User: How can a nanobody grip a site where greasy side chains sit among charged ones, spread over helices and loops? The target is a bacterial HPt domain-containing protein.

Target sequence: MGILKSLEIDYSYDIVEEFLSHYTLMCDLMEPLIINLARHDRYGSNISELFRIFHNIKSAAGFMRLDPIIKLTTLAEEICGEARDLQGPANEDFVDWLLLLSDQFNRYKNDIENDAEFFSPLDANIVKIPQKLDV

Starting nanobody: QVQLQESGGGLVQAGGSLRLSCAASGTISDDLGMGWYRQAPGKEREFVAAIINGRTALYADSVKGRFTISRDNAKNTVYLQMNSLKPEDTAVYYCAVENWLVANPDSIIYWGQGTQVTVSS

The predicted pose of the binder on its target:
């Protein structure tokens, strides 16, 4: 029995549908925000919005007890919290790392929607957290 | 192949402090997390803290601000400084080496034996 069916047993279909709709919206917002972190005039607003996106996903995944998503957003939130204290713009390594996160969140979405038995493995490069975030 | 040995547990009054240590018998890749889980009687084992890439400390919300994780790479040892302890922190604390961001069944590579922490009123 896969992830989607397990969620539908534990929660109403309406709640699961709302979670997936919200999750998909948050994922779709990530890449444009991430790319524009390299712009000084967009850095402050975009890093704050990314922090809120990761926080929102973490809260929803916490309610649904989706541990891989909770763990990834906890890491994302922590690093974005550090980045909010910087003036920016984001360096290339940080942008690339965030794009890896975005790709991983989309893989997790697909795992749920396809009723996979397990979440996909994390991209190994995500654990190689950039030492410096800004230029 | 790596063995983890915890130490530093014990009985402490509420509001007190303890420092847990976990020594690894071999080198742990920087790509892996080292950290702590705990299990109270009748409850599931829960995440407490981890340090990833020798750089990033992550905490459960229930301990953030009170507990501090650190790592001494030269000694292959991770520490958990626990301040402002509460009776609800009473548990067996387990050191773990984890690929912290993979699926749950395969995430923990090594477990320690556990050390008891008891916080009295």
């Amino acid at each position: 029995m896969g992830i989607l069916k397990s969620l539908e047993i534990d929660y109403s279909y309406d709640i699961v549908e709302e979670f997936l709709s919200h999750y998909t919206l948050m994922c779709d917002l990530m890449e444009p925000l991430i790319i524009n972190l390299a712009r000084h005039d967009r850095y402050g607003s975009n890093i704050s919005e990314l922090f809120r996106i990761f926080h929102n996903i973490k809260s929803a995944a916490g309610f649904m007890r989706l541990d891989p998503i909770i763990k990834l957003t906890t890491l994302a939130e922590e690093i974005c919290g550090e980045a909010r204290d910087l003036q920016g713009p984001a360096n290339e390594d940080f942008v690339d790392w965030l794009l890896l996160l975005s790709d991983q969140f989309n893989r997790y979405k697909n795992d749920i929607e396809n009723d996979a038995e397990f979440f996909s493995p994390l991209d190994a490069n995500i654990v190689k957290i950039p030492q410096k975030l800004d230029v | 192949q790596v063995q983890l040995q915890e130490s530093g547990g014990g009985l402490v009054q509420a509001g007190g402090s303890l420092r847990l240590s976990c020594a690894a018998s071999g080198t742990i890749s920087d790509d892996l997390g080292m950290g702590w889980y705990r299990q109270a009687p009748g409850k599931e084992r829960e995440f407490v803290a981890a340090i990833i890439n020798g750089r990033t400390a992550l905490y459960a919300d229930s301990v953030k601000g009170r507990f501090t994780i650190s790592r001494d790479n030269a000694k292959n040892t991770v520490y958990l400084q626990m301040n402002s302890l509460k009776p609800e922190d009473t548990a067996v604390y387990y050191c773990a080496v984890e690929n912290w961001l993979v699926a749950n069944p395969d995430s923990i590579i090594y477990w320690g034996q556990g050390t008891q922490v008891t916080v009295s009123s």

Advisor: It has to cover nonpolar surface without stranding charges away from water or a partner. Every structure and outcome here is computed rather than measured. Numbering runs sequentially along each chain, not by an antibody scheme. The starting nanobody, our first baseline, has no reliably predicted binding position.

User: The first trial changes the binder's leucine 58 to histidine in CDR2 and alanine 103 to leucine in CDR3. Is the predicted binding stronger or weaker?

Advisor: Weaker, so the baseline stays. One loop gains polarity and the other bulk, but neither design docks convincingly, so contacts cannot explain the result.

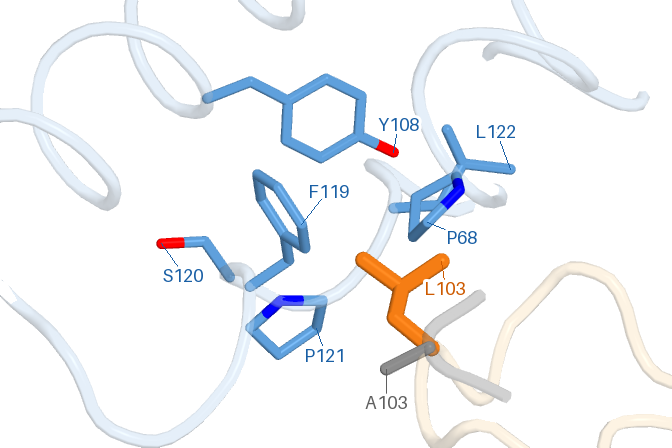
Alanine 103 to leucine near target Phe119 and Pro121, with the old side chain gray, the new one orange and target residues blue. In every panel, a dashed line is a polar contact in that particular model; the discussion ignores those that don't recur across predictions.

User: With aspartate 31 to serine in CDR1, leucine 58 to tyrosine and leucine 101 to phenylalanine in CDR3, does the model bind more tightly?

Advisor: No, predicted binding is weaker. Removing a charge and adding aromatic rings leaves the placement unresolved, and the mutations are dropped.

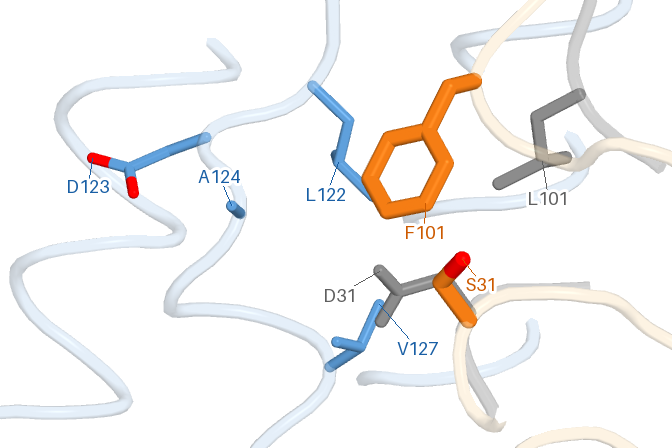
Leucine 101 to phenylalanine and aspartate 31 to serine near target Leu122 and Val127, with the old binder laid onto the new pose.

User: Do arginine 55 to isoleucine and threonine 56 to serine, both in CDR2, enhance binding?

Advisor: No, they are predicted to reduce it. The loop gives up a positive charge and a methyl group, with still no dependable interface to interpret.

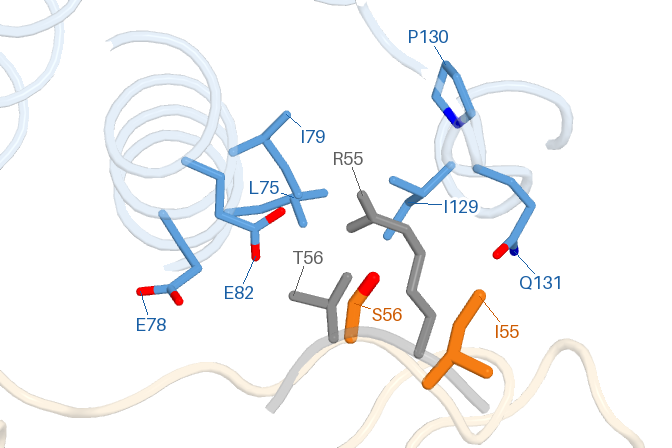
Arginine 55 to isoleucine and threonine 56 to serine near target Glu78, Glu82 and Ile129.

User: Is the effect of threonine 56 to valine alone positive, negative or null?

Advisor: Positive for predicted affinity, making this the new baseline. A defined complex emerges, with binder Val56 resting against target Glu78, Ile79 and Ile129. Valine keeps threonine's branched shape but replaces its hydroxyl with a methyl, which probably suits those isoleucines because no polar group needs burying.

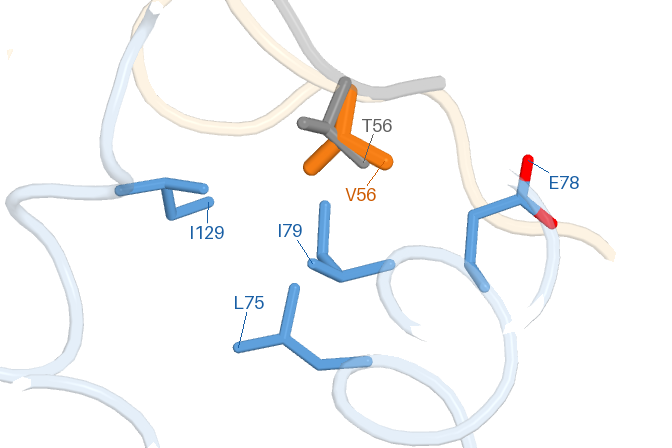
Threonine 56 to valine beside target Glu78, Ile79 and Ile129.

User: Do arginine 55 to lysine and, in CDR3, proline 105 to lysine make a stronger binder or a weaker one?

Advisor: A weaker one in the prediction, so neither is kept. In the baseline, Arg55 forms a salt bridge with target Glu82, lies along Ile129 and Gln131, and hydrogen-bonds to the Pro130 backbone. Binder Pro105 touches target Phe118. The variant has no trustworthy placement. Lysine keeps the charge but lacks arginine's broad hydrogen-bonding head, although losing the rigid proline could equally matter.

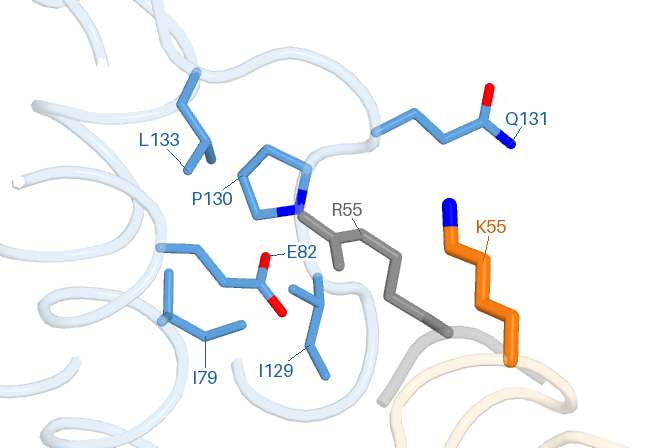
Arginine 55 to lysine near target Glu82, Pro130 and Gln131.

User: Does binding tighten with alanine 57 to leucine in CDR2 and serine 107 to methionine in CDR3?

Advisor: No, it is predicted to weaken, and the baseline stands. Binder Ala57 only grazes target Glu78, as Ser107 does target Lys71. With both enlarged, the docking becomes uncertain. Greasy bulk may fit poorly beside these charges.

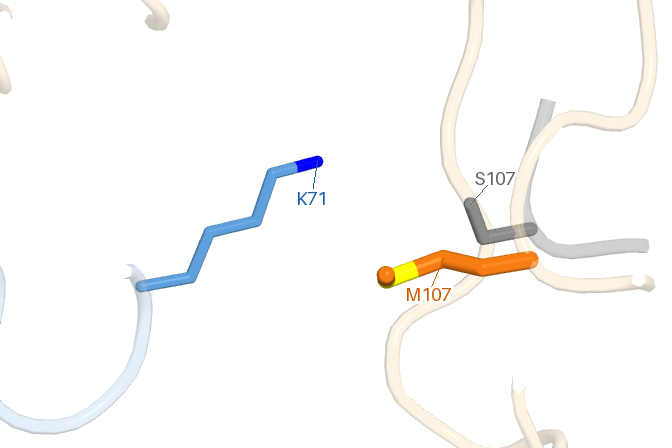
Serine 107 to methionine beside target Lys71.

User: Is binding enhanced by methionine 34 to isoleucine in CDR1, isoleucine 52 to leucine in CDR2 and asparagine 99 to aspartate in CDR3?

Advisor: Yes, according to the prediction, and all three join the baseline. Binder Leu52 reaches target Leu75 and Ile129, where isoleucine made no lasting contact, perhaps because leucine branches farther from the backbone. Positions 34 and 99 stay off the target, yet may share the credit. The gain comes despite binder Val56 leaving target Ile129 and binder Asp61 approaching the like-charged target Glu77.

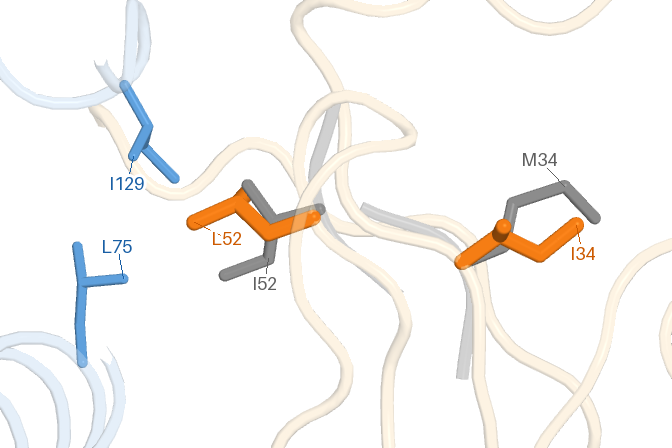
Isoleucine 52 to leucine and methionine 34 to isoleucine, with target Leu75 and Ile129.

User: What is the effect of alanine 103 to valine with isoleucine 109 to leucine, both in CDR3?

Advisor: Positive for modelled affinity, so both carry forward. Binder Ala103 sat against target Phe119, whereas valine just brushes Phe119, Ser120 and Pro121. Position 109 has no persistent contact either way. Binder Val56 regains target Ile129, while binder Leu101 loses target Val127. These mixed shifts offer no clear explanation.

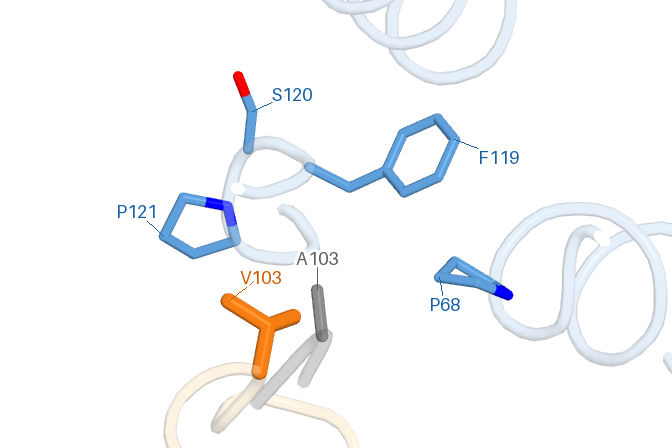
Alanine 103 to valine near target Phe119, Ser120 and Pro121.

User: Stronger or weaker with glycine 33 to alanine in CDR1 and asparagine 104 to glycine in CDR3?

Advisor: Stronger, as computed, and this becomes the baseline. Position 33 stays clear of the target, and position 104 gives up its contact with target Phe118. Elsewhere, binder Leu52 gains target Val127, and binder Asn53 hydrogen-bonds to the target's Ile129 backbone. Alanine restricts a backbone and glycine frees one, so the pair may act indirectly, helping CDR2 settle.

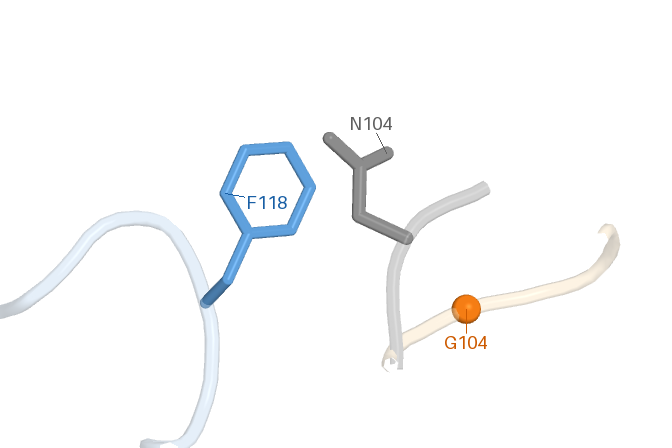
Asparagine 104 to glycine beside target Phe118.

User: Do aspartate 31 to asparagine and valine 103 to alanine give tighter binding?

Advisor: No, the prediction is weaker, and both are discarded. Binder Asp31 leans on target Val127, which asparagine scarcely reaches, while position 103 meets target Pro121 with either side chain. Binder Leu101 and Pro105 pick up target Val127 and Phe118 respectively. However, binder Leu52 and Asn53 lose Val127, and Asn53 loses its backbone hydrogen bond. The CDR3 gains apparently cannot repay the CDR2 losses.

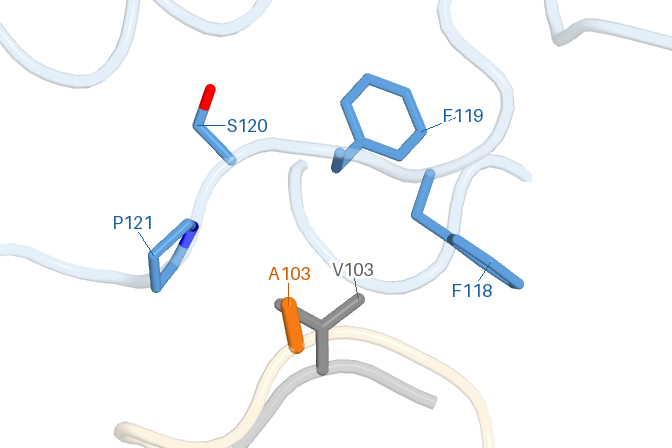
Valine 103 to alanine near target Phe119 and Pro121.

User: Does valine 56 to isoleucine, together with valine 103 to alanine, enhance binding?

Advisor: No, predicted binding falls sharply, so the baseline holds. Binder Ile56 keeps target Ile79 and Ile129 but loses Glu78, and Ala103 still meets target Pro121. Binder Arg55 gains a hydrogen bond to the target's Ile129 backbone but loses its Glu82 salt bridge, while binder Leu52 and Asn53 leave target Val127. The extra carbon at 56 may displace the loop, though this trial does not isolate it.

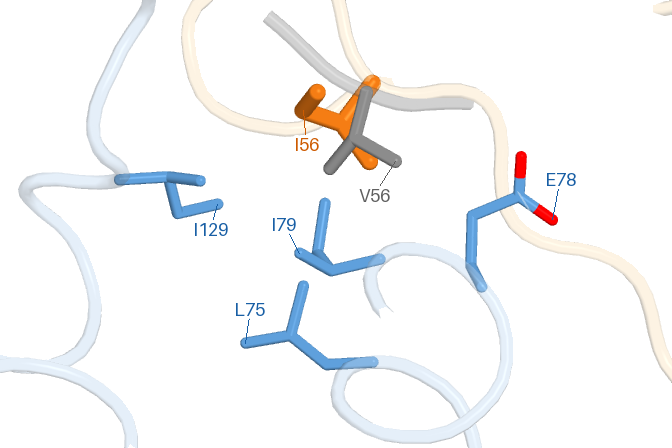
Valine 56 to isoleucine among target Glu78, Ile79 and Ile129.

User: Are leucine 58 to valine and leucine 101 to phenylalanine together positive, negative or null?

Advisor: Strongly negative for predicted affinity, and neither is kept. Binder Leu58 spans target Thr74, Leu75 and Glu78, but the shorter valine reaches only Thr74. Binder Leu101 covers target Leu122 and Ala124, whereas phenylalanine takes Leu75, Leu122 and Val127. Binder Trp100 adds contacts with target Thr74 and the Lys71 backbone, and Val103 with target Pro68. Meanwhile, binder Leu52 loses target Val127 and Ile129, and Asn53 loses Val127. The ring may be intruding on surface that CDR2 needs.

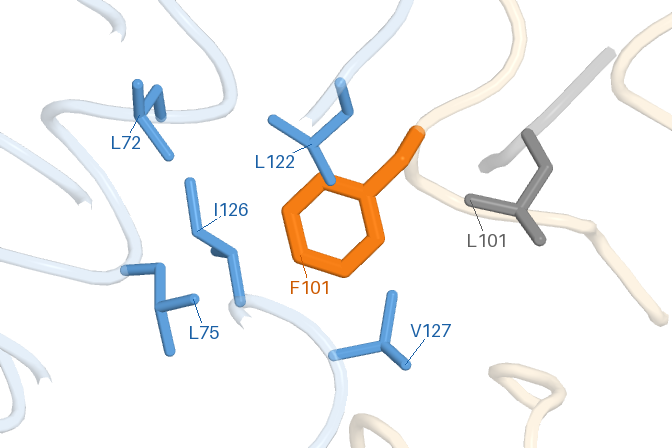
Leucine 101 to phenylalanine near target Leu75, Leu122 and Val127, with the old binder laid onto the new pose.

User: Which describes leucine 52 to asparagine, valine 56 to serine and leucine 58 to valine: stronger or weaker?

Advisor: Much weaker in the prediction, leaving the baseline in place. These binder residues together cover the target's Leu75, Ile79, Val127 and Ile129. With two made polar and the third shortened, no credible complex remains, probably because so much nonpolar packing is removed.

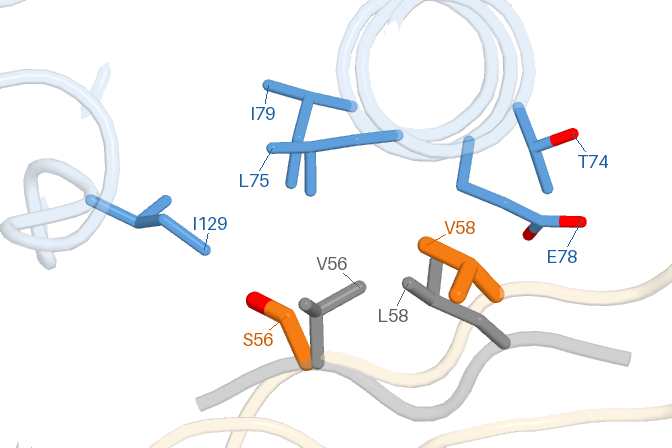
Valine 56 to serine and leucine 58 to valine near target Thr74, Leu75 and Ile79.

User: Does leucine 32 to glutamate, in CDR1, bind more tightly?

Advisor: No, predicted binding is essentially unchanged, and the baseline keeps leucine. Neither side chain consistently touches the target, which may be why a charge is tolerated. Binder Asn53 loses target Val127 and its hydrogen bond to the Ile129 backbone, so those contacts seem dispensable here.

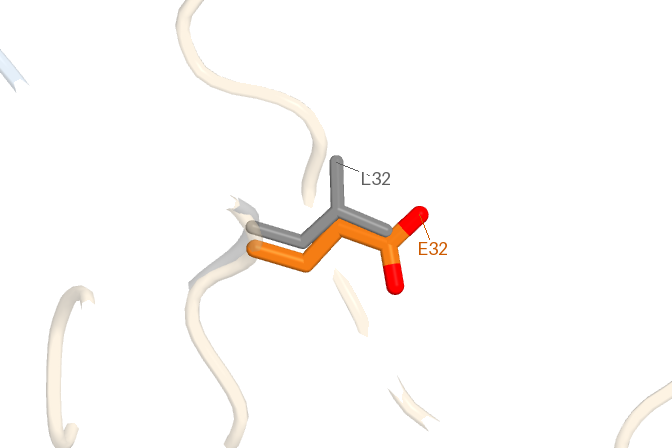
Leucine 32 to glutamate, with no target residue close enough to be drawn.

User: Does arginine 55 to methionine alone enhance binding?

Advisor: No, it greatly reduces predicted binding and is not adopted. Methionine retains only target Gln131, giving up the Glu82 salt bridge, the Pro130 backbone hydrogen bond and the packing against Ile129. Binder Asn53 also loses its backbone hydrogen bond, and binder Val56 leaves target Glu78. Methionine is long and flexible too, so arginine's charged, hydrogen-bonding tip is probably what anchors the loop.

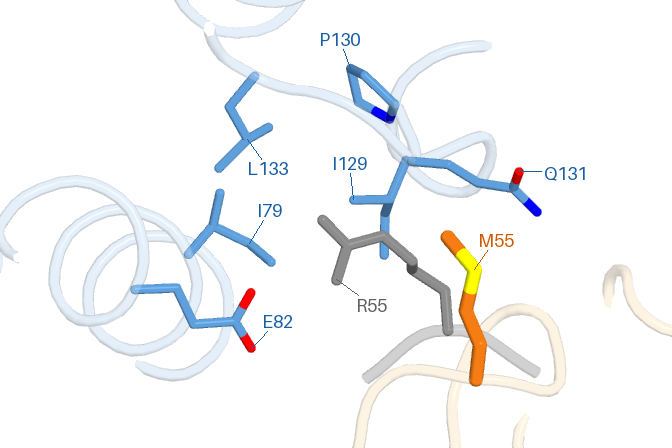
Arginine 55 to methionine near target Glu82, Ile129, Pro130 and Gln131.

User: What effect do leucine 52 to phenylalanine, arginine 55 to valine and leucine 58 to serine have on affinity?

Advisor: A strongly negative one in the model, so the baseline stays. The binder loses its partner for target Glu82, puts a rigid ring where leucine fitted against target Leu75, Val127 and Ile129, and shrinks its cover over target Thr74 and Glu78. The placement becomes unreliable, and the blame cannot be divided.

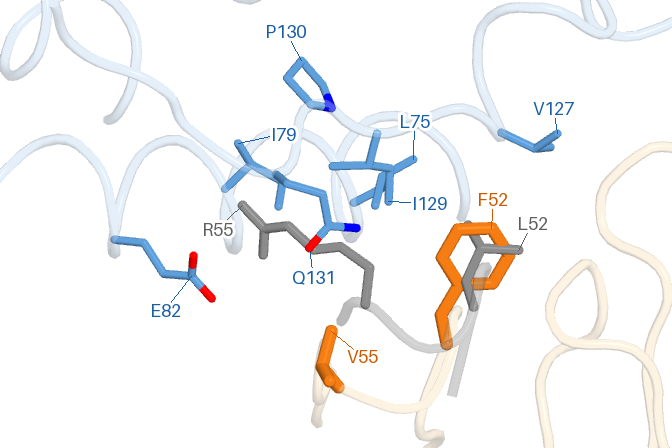
Arginine 55 to valine and leucine 52 to phenylalanine near target Leu75, Glu82 and Ile129.

User: Stronger or weaker with asparagine 53 to threonine in CDR2, leucine 58 to tryptophan and glutamate 98 to proline in CDR3?

Advisor: Far weaker, as predicted, with no well-defined complex, so none is kept. In the baseline, Asn53 meets target Val127 and the Ile129 backbone, Leu58 lies on the helix bearing target Leu75, and Glu98 forms a salt bridge with target Lys71. Proline removes that charge and constrains the backbone, while tryptophan may be too large for its place.

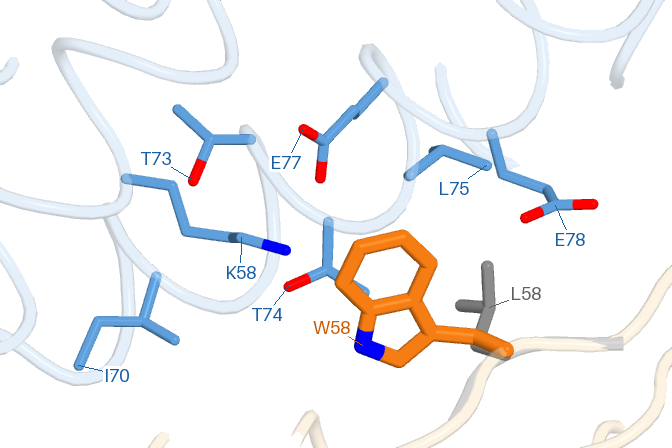
Leucine 58 to tryptophan near target Thr74, Leu75 and Glu78, with the variant laid onto the earlier design's pose.

User: Which design is best overall?

Advisor: The baseline from the ninth trial, predicted to bind far better than the start, through a confidently modelled interface. It carries Ala33, Ile34, Leu52, Val56, Asp99, Val103, Gly104 and Leu109.

Final nanobody: QVQLQESGGGLVQAGGSLRLSCAASGTISDDLAIGWYRQAPGKEREFVAAILNGRVALYADSVKGRFTISRDNAKNTVYLQMNSLKPEDTAVYYCAVEDWLVVGPDSILYWGQGTQVTVSS

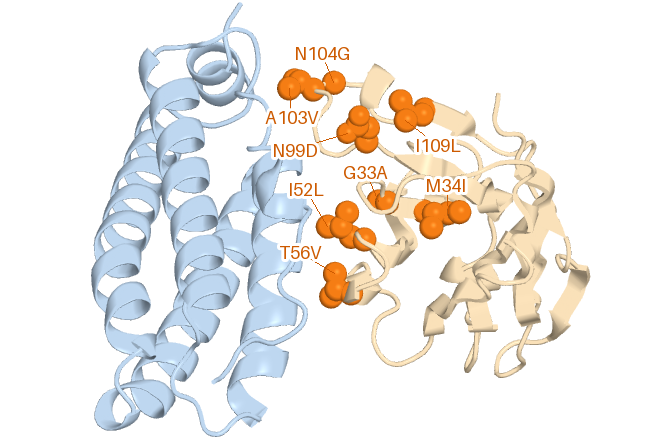
The whole final complex, with the target pale blue, the binder pale orange and side chains that differ from the start as orange spheres.

User: So what does this target want from a binder?

Advisor: The predictions favor a CDR2 that lays medium-sized aliphatic side chains, Leu52, Val56 and Leu58, across the target's Leu75, Ile79, Val127 and Ile129, with Arg55 holding target Glu82 and the Pro130 backbone. The evidence is cleanest for valine at 56 and arginine at 55, each tested by a lone mutation.

In CDR3, nonpolar Trp100, Leu101 and Val103 extend the cover to target Leu122, Ala124 and Pro121. Around this core, opposite charges pair up: binder Glu98 with target Lys71, and framework Asp61 and Lys64 with target Lys58 and Glu78 respectively, though none of these bridges is tested alone.

The predictions argue against removing the arginine or putting polar groups in the greasy core. More tentatively, since such mutations come in groups, they also disfavor resizing the side chains at 52, 56 and 58, or adding CDR3 contacts at the expense of CDR2.